The binder covers a patch of the bacillithiol system redox-active protein YtxJ, from Acidobacteriota, made largely of loops, with some helix and a little strand. Two binder helices lie against this mixed polar and hydrophobic surface. All structures and outcomes here are computed, and none comes from an experiment.

Target sequence: MPANFVTIESLDSLDALFDRSFSHPVVIFKHSNSCGISAHVMEQIAGVDHVVNVVVVQTNRDISNAVETRTGHRHQSPQAFVIRNGKAVYHATHYGIDADAIDASLRP

Starting minibinder, 89 residues: SAEERAKREDIQLVLVFLRQAKQQQRNLAREYRQAVAAYERAKGASGPGSPAALDLEDRIRFLAEEYRSAEEMDAEMRRRLRYLRRRLQ

A model of the two together, with the target as the first chain:
């Protein structure tokens, strides 16, 4: 797990991240721990100079489902978001996930 | 030329990702079949409302969603491969 990655371990933590998004943007990455492609994408976004909040979809299905409900984007893995004001302002899946695009979405 | 080498390297990378996507689909299909079998056993042993049966039902739904995602990955990579091959000719 890259050093800037922090695992989301509860629904309460996810709620707190969405609340925080009203003050500072939040990066959420949905990761499959049984998928080499998800690991490859994770390596590509590890260079983002920002905390990346990770949901491991196999072990935290309830958190993954809550991200789908909160964002309105159907589940995919891997899947990445930048959340501002409780809404996804960046969304991408699979090989469409791009670190430069995430960085751009994090800028004011 | 350096341009041709870069295109060939891109094609090789896409071929690796296609192989991984197909392997992922096969793995998910196997896990799905195993989860269904386990769900039927849990229903028989403990009832359909038991914690074990409910967890397996959720797992089955998850595996179906993951399979759909893997199918999309495969389609994306196949489109990219066609694009790259046309430009190389």
């Amino acid at each position: 797990m890259p050093a800037n990655f922090v695992t989301i371990e509860s629904l309460d933590s996810l709620d707190a991240l969405f609340d925080r998004s009203f003050s500072h943007p939040v990066v959420i990455f949905k990761h499959s721990n049984s998928c080499g492609i998800s690991a490859h994408v994770m390596e590509q976004i590890a260079g983002v100079d920002h905390v990346v909040n990770v949901v491991v979809v196999q072990t935290n299905r309830d958190i993954s489902n809550a991200v789908e409900t909160r964002t309105g984007h159907r589940h995919q893995s891997p899947q990445a978001f930048v959340i501002r004001n409780g809404k996804a302002v960046y969304h991408a899946t699979h090989y469409g996930i791009d670190a430069d695009a995430i960085d751009a979405s994090l800028r004011p | 030329s350096a341009e041709e080498r870069a295109k060939r390297e891109d094609i090789q990378l896409v071929l690796v990702f296609l192989r991984q996507a197909k392997q992922q689909q096969r793995n998910l299909a196997r896990e799905y079949r195993q989860a269904v079998a386990a769900y039927e056993r849990a229903k028989g042993a403990s009832g359909p409302g038991s914690p074990a049966a409910l967890d397996l039902e959720d797992r089955i739904r998850f595996l179906a969603e993951e399979y759909r995602s893997a199918e999309e990955m495969d389609a994306e990579m196949r489109r990219r491969l066609r694009y790259l091959r046309r430009r190389l000719q």

Each trial makes swaps in the parent, meaning the best design so far.

## Trial 1: F62L/E66D

F62L/E66D scores far below the parent. On the binder's second helix, Phe62 rests against target Val57, Gln58 and Arg61, while Glu66 hydrogen-bonds to target His75 and Ser77. Both replacements are shorter and may not reach as well, but the variant cannot be placed reliably enough to check.

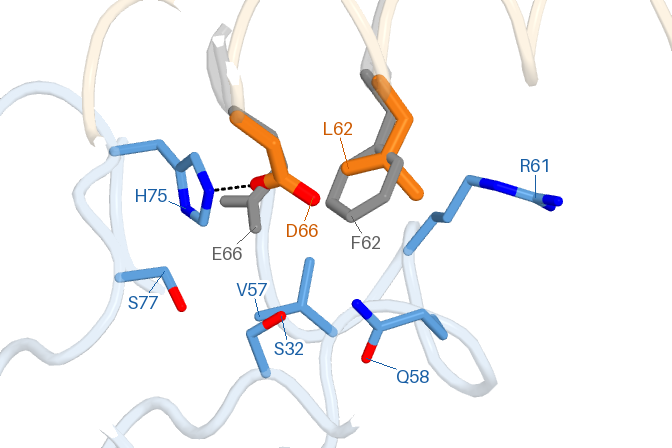
F62L/E66D near target Val57, Arg61, His75 and Ser77, with old side chains gray, new ones orange and target residues blue. These views use one predicted model apiece and draw its polar contacts as dashes; the text goes by what most predictions agree on, which may be fewer bonds.

## Trial 2: Q24K/M73Q/E76L

Computed binding goes down sharply with Q24K/M73Q/E76L. First-helix Gln24 sits against target Cys35, which lysine only grazes. Gln73 keeps methionine's contacts with target Ile37 and His94, but brings a polar amide to a partly greasy spot. Leu76 still touches His94 without glutamate's hydrogen bond. Any of these could contribute.

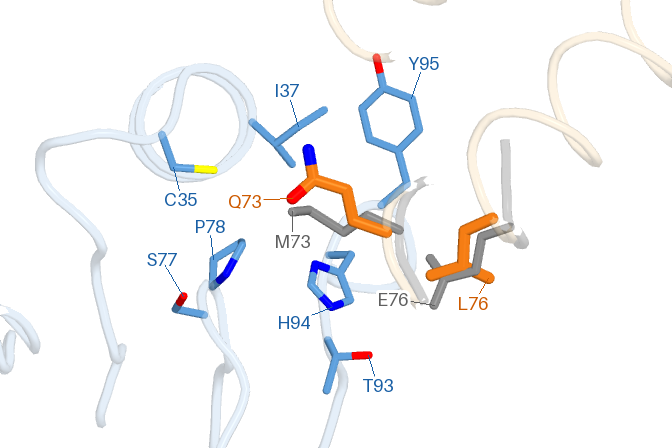
M73Q/E76L beside target Ile37, His94 and Tyr95.

## Trial 3: D58Y/F62Q

D58Y/F62Q is predicted to be very damaging. Binder Asp58 forms a salt bridge with target Arg61, which Phe62 also touches. No dependable bound structure emerges, plausibly because that arginine loses a countercharge and an aromatic neighbour together.

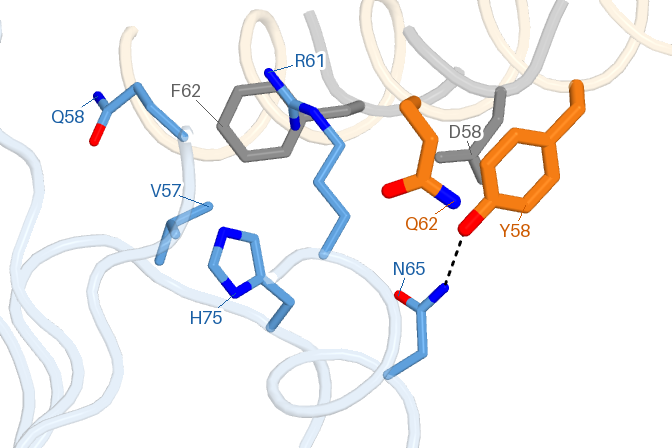
D58Y/F62Q around target Val57, Gln58 and Arg61.

## Trial 4: F62E/E65D

Predicted affinity is much lower for F62E/E65D. An acid at binder position 62 might seem to suit target Arg61, but it gives up the ring covering Val57. Asp65 retains the charge that binder Glu65 holds near target Glu68. The binding mode is uncertain, so these are only chemical arguments.

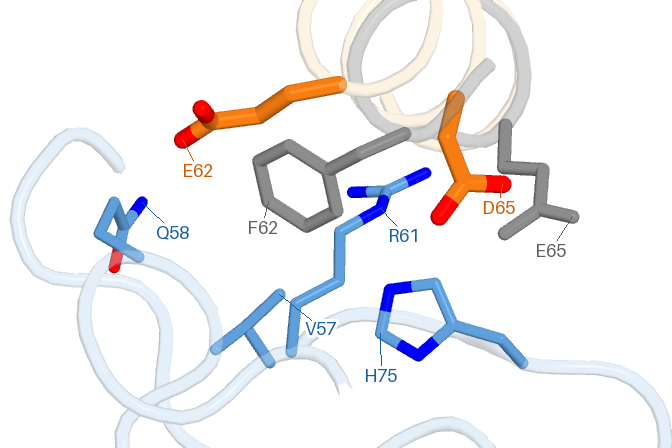
F62E/E65D with target Val57, Arg61 and His75.

## Trial 5: F62D/E65N

F62D/E65N is predicted to be strongly deleterious, and has no convincing docked arrangement. Asn65 removes the charge near target Glu68, but any relief is probably outweighed by trading the binder's phenyl ring for a short carboxylate.

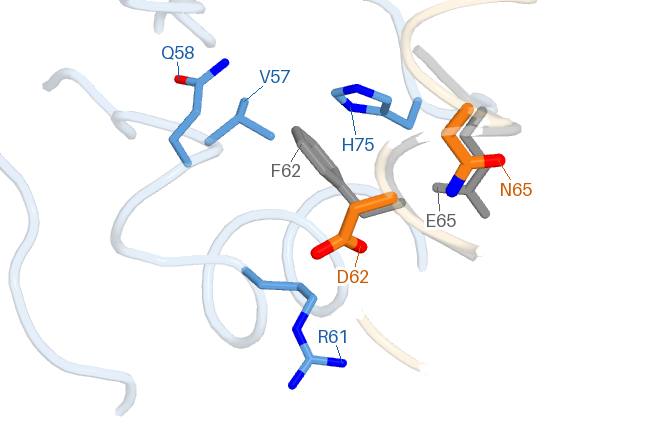
F62D/E65N alongside target Val57, Gln58, Arg61 and His75.

## Trial 6: E65A/E76Q

With E65A/E76Q, computed binding goes up, and this becomes the parent. Ala65 only brushes target His75 and removes the likely repulsion from target Glu68. Binder Glu76 leans on and hydrogen-bonds to target His94; glutamine instead bonds to the target backbone at Thr93, Tyr95 and Gly96, and to the Thr93 side chain. An amide both donates and accepts hydrogen bonds, which may suit exposed backbone, though neither swap is tested alone.

Binder Glu72 also trades its hydrogen bond to target Gln76 for contact with His94, and binder Met73 reaches target Cys35.

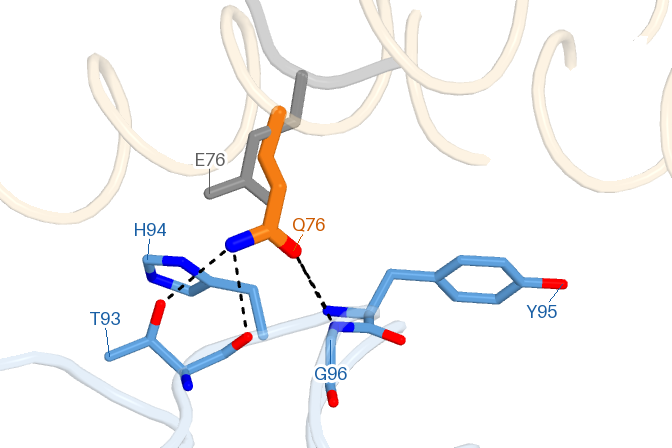
E76Q beside target Thr93, His94, Tyr95 and Gly96.

## Trial 7: F17Q/D58Y/E72S

F17Q/D58Y/E72S scores below the new parent. First-helix Phe17 covers target Gly36, Ile37 and His40, whereas glutamine lies against Tyr95. Tyr58 exchanges the salt bridge for packing against target Arg61 and a hydrogen bond to target Asp62. Ser72 hardly reaches target His94. Binder Gln20 picks up target Ile37 and Tyr95, apparently without offsetting the lost ring and charge pairing.

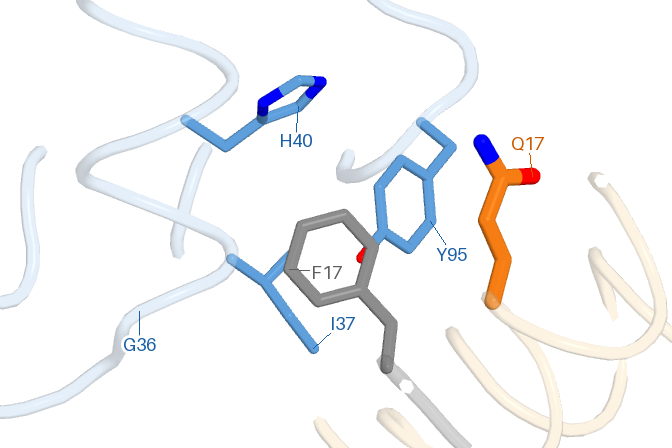
F17Q among target Gly36, Ile37, His40 and Tyr95.

## Trial 8: F17M/S69P/R80E

Predicted affinity is far lower with F17M/S69P/R80E, whose placement is unresolved. Binder Ser69 hydrogen-bonds to target Gln76, His94 and the Ser77 backbone. Proline has no hydroxyl and tends to break helices, making it a likely culprit. However, the variant also gives up the Phe17 ring and Arg80, which rests on target Tyr95.

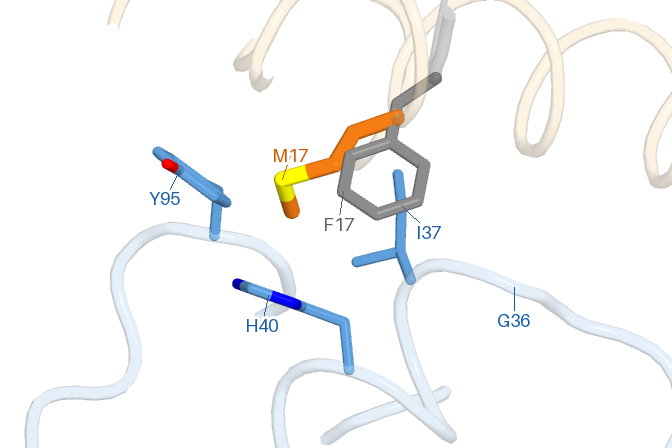
F17M overlaid on the parent's pose, near target Gly36, Ile37 and His40.

## Trial 9: L13F/F62Y/E72L

L13F/F62Y/E72L is predicted to be severely damaging. In the parent, Leu13 skims target His40 and Tyr95, and Glu72 touches target His94. Extra bulk at 13, a hydroxyl on the ring beside target Val57, or lost polarity at 72 could each interfere. Without a trustworthy complex, the cause stays open.

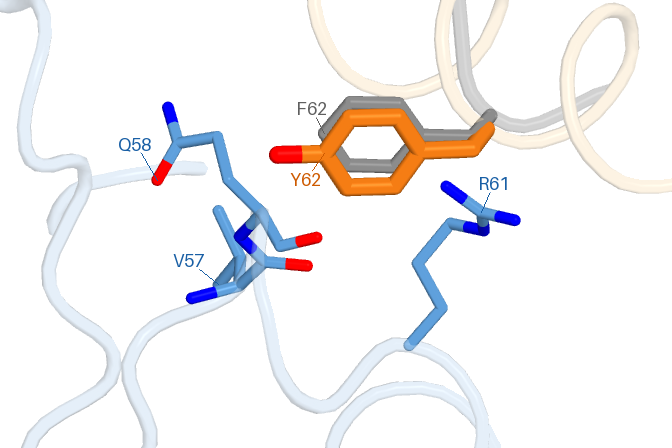
F62Y superimposed on the parent's pose, beside target Val57, Gln58 and Arg61.

## Trial 10: K7M/E72D/M77L

K7M/E72D/M77L scores above the parent, and all three swaps carry forward. Where Glu72 touches target His94, the shorter Asp72 forms a salt bridge with target Arg74 and both contacts and hydrogen-bonds to target Gln76. Leu77 keeps methionine's contacts with target Ile37 and Tyr95, while position 7 has no stable partner before or after.

Binder Asp10, Leu13 and Val14 now engage target Tyr95, although binder Asp55 loses its salt bridge to Arg61. A better-placed carboxylate at 72 is a plausible explanation, but its effect is not isolated.

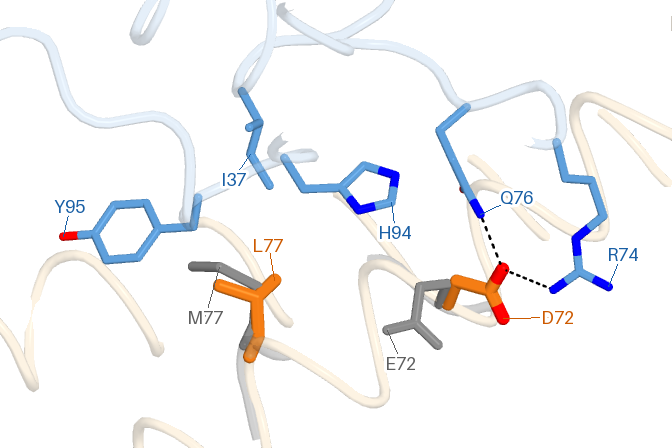
E72D/M77L with target Ile37, Arg74, Gln76 and Tyr95.

## Trial 11: F62P/D72N/M73Y

Computed binding goes down steeply for F62P/D72N/M73Y, with no reliable fit to inspect. Proline removes the ring and may distort the second helix, and Asn72 lacks the charge that pairs with target Arg74. Tyrosine may also crowd the space that flexible Met73 fills against target Cys35, Ile37 and His94.

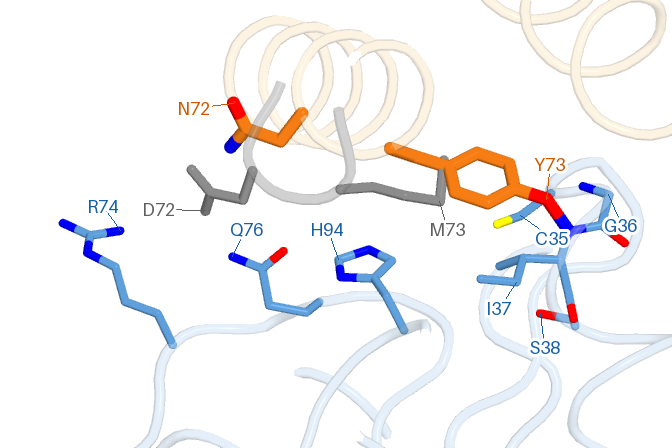
D72N/M73Y near target Cys35, Ile37, Arg74 and His94.

## Trial 12: F62L/R68M

F62L/R68M is predicted to be highly deleterious. Leu62 touches the same target residues as phenylalanine, and Met68 removes a positive charge near target Arg74, so the contacts explain this poorly. Leucine may cover the patch less fully, and binder Ser69 does lose a hydrogen bond to target His94.

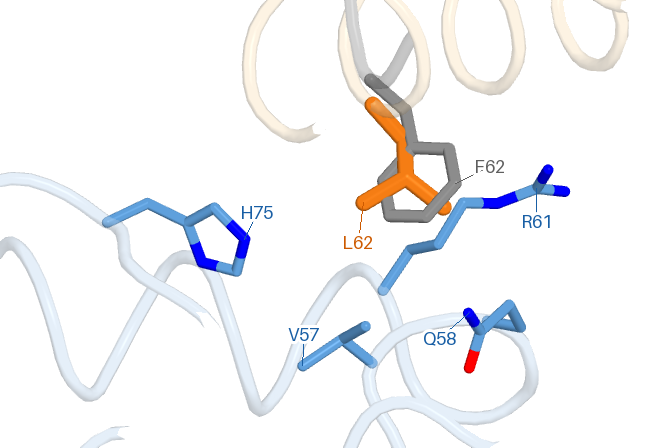
F62L against target Val57, Gln58 and Arg61.

## Trial 13: F17W/R68N/D72K

F17W/R68N/D72K scores far below the parent. Lys72 loses aspartate's bonds to target Arg74 and Gln76, and Asn68 only grazes the latter. Trp17 keeps target Ile37, His40 and Tyr95 but leaves Gly36, while binder Asp10, Leu13 and Val14 lose interactions with Tyr95. Charge reversal and the larger ring are both reasonable suspects.

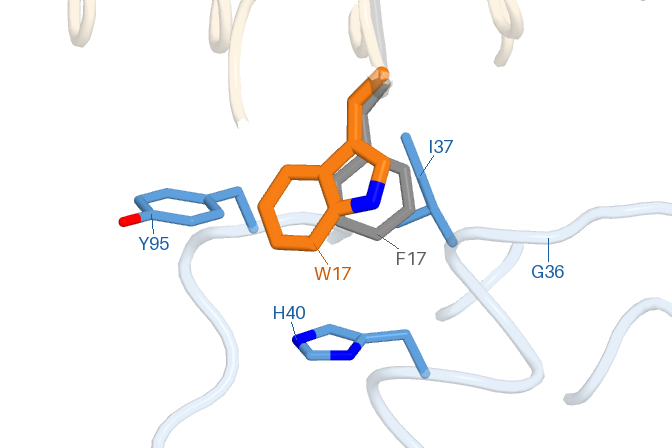
F17W beside target Gly36, Ile37, His40 and Tyr95.

## Trial 14: E66N/R68E/S69Q

For E66N/R68E/S69Q, predicted affinity is much lower, and the bound geometry is unclear. Glu68 could in principle attract target Arg74. However, shortening binder Glu66 and enlarging Ser69 probably disrupts their hydrogen bonds to the target loop from His75 to Ser77.

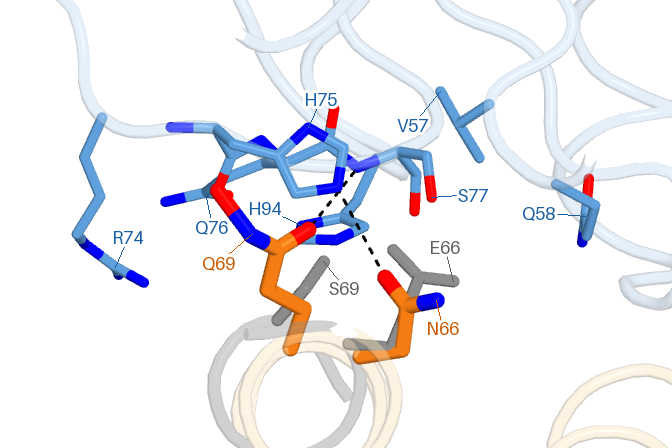
E66N/S69Q by target His75, Gln76, Ser77 and His94.

## Trial 15: R5E/F17L/Q76E

Computed binding goes down with R5E/F17L/Q76E. Binder position 5 makes no lasting contact either way. Leu17 preserves the ring's contacts except target Gly36. Glu76 returns to target His94, giving up glutamine's backbone hydrogen bonds. That fits a preference for the amide, although the smaller side chain at 17 may share responsibility.

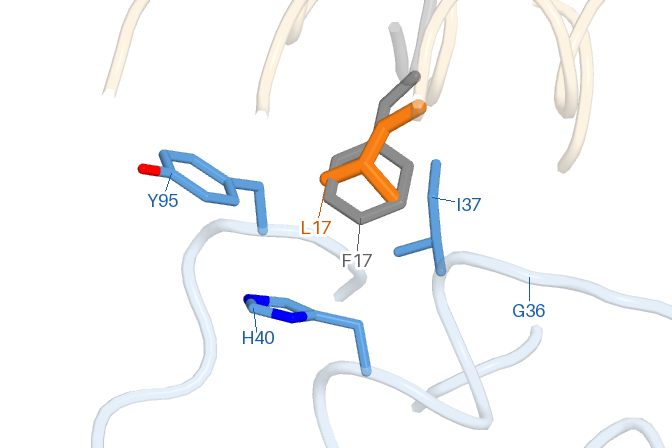
F17L near target Gly36, Ile37, His40 and Tyr95.

## Trial 16: Q24M/D58E/E66G

Q24M/D58E/E66G is predicted to be very damaging and yields no credible complex. Binder Gln24 only skims target Ser34 and Cys35, and Glu58 keeps the charge facing target Arg61. Suspicion therefore falls mostly on Gly66, which removes the side chain bonding to target His75 and Ser77 and may loosen the helix.

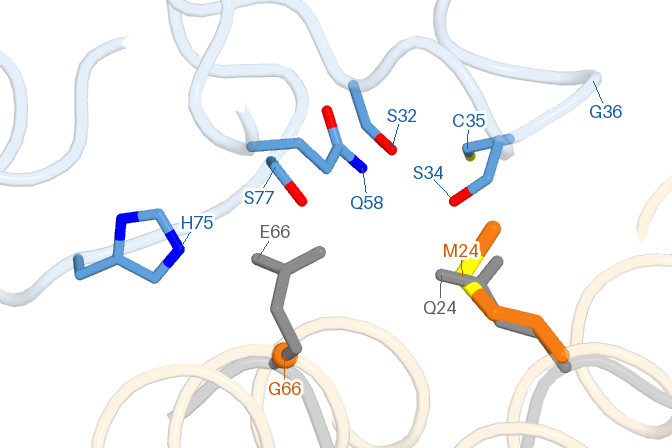
Q24M/E66G laid onto the parent's pose, with target Ser34, Cys35, His75 and Ser77.

## What this target wants

The best design comes from trial 10. It carries K7M/E65A/E72D/E76Q/M77L, scores far above the start and has a confidently predicted interface.

Final sequence: SAEERAMREDIQLVLVFLRQAKQQQRNLAREYRQAVAAYERAKGASGPGSPAALDLEDRIRFLAAEYRSAEDMDAQLRRRLRYLRRRLQ

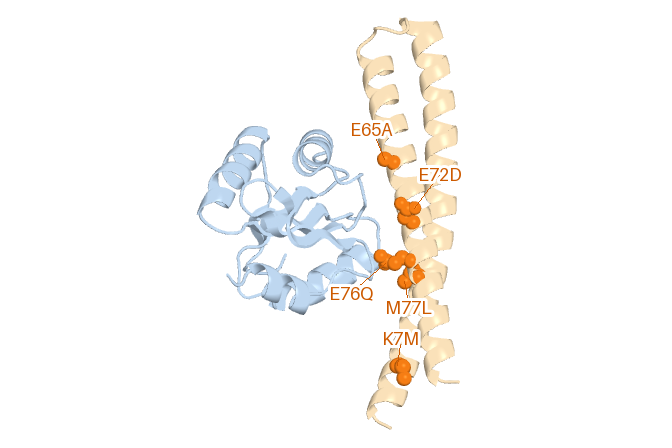
The final complex, with the target pale blue, the binder pale orange and side chains that differ from the start as orange spheres.

Because swaps always come in groups, preferences at single positions are inferences. For packing, the predictions favor binder Phe62 against target Val57, Gln58 and Arg61, and binder Phe17 over target Gly36, Ile37, His40 and Tyr95. Hydrophobic Met73 and Leu77 complete the binder's cover of Ile37.

For polar contacts, they favor binder Glu66 and a small hydroxyl at 69 facing the target's His75 to Ser77 loop, and aspartates at 58 and 72 opposite target Arg61 and Arg74. They also favor an amide at binder position 76 for the target backbone around Tyr95, together with a small neutral residue at 65.

The predictions argue against replacing either phenylalanine, even conservatively, reversing the charge at 72, or putting proline or glycine into the binding face of the second helix.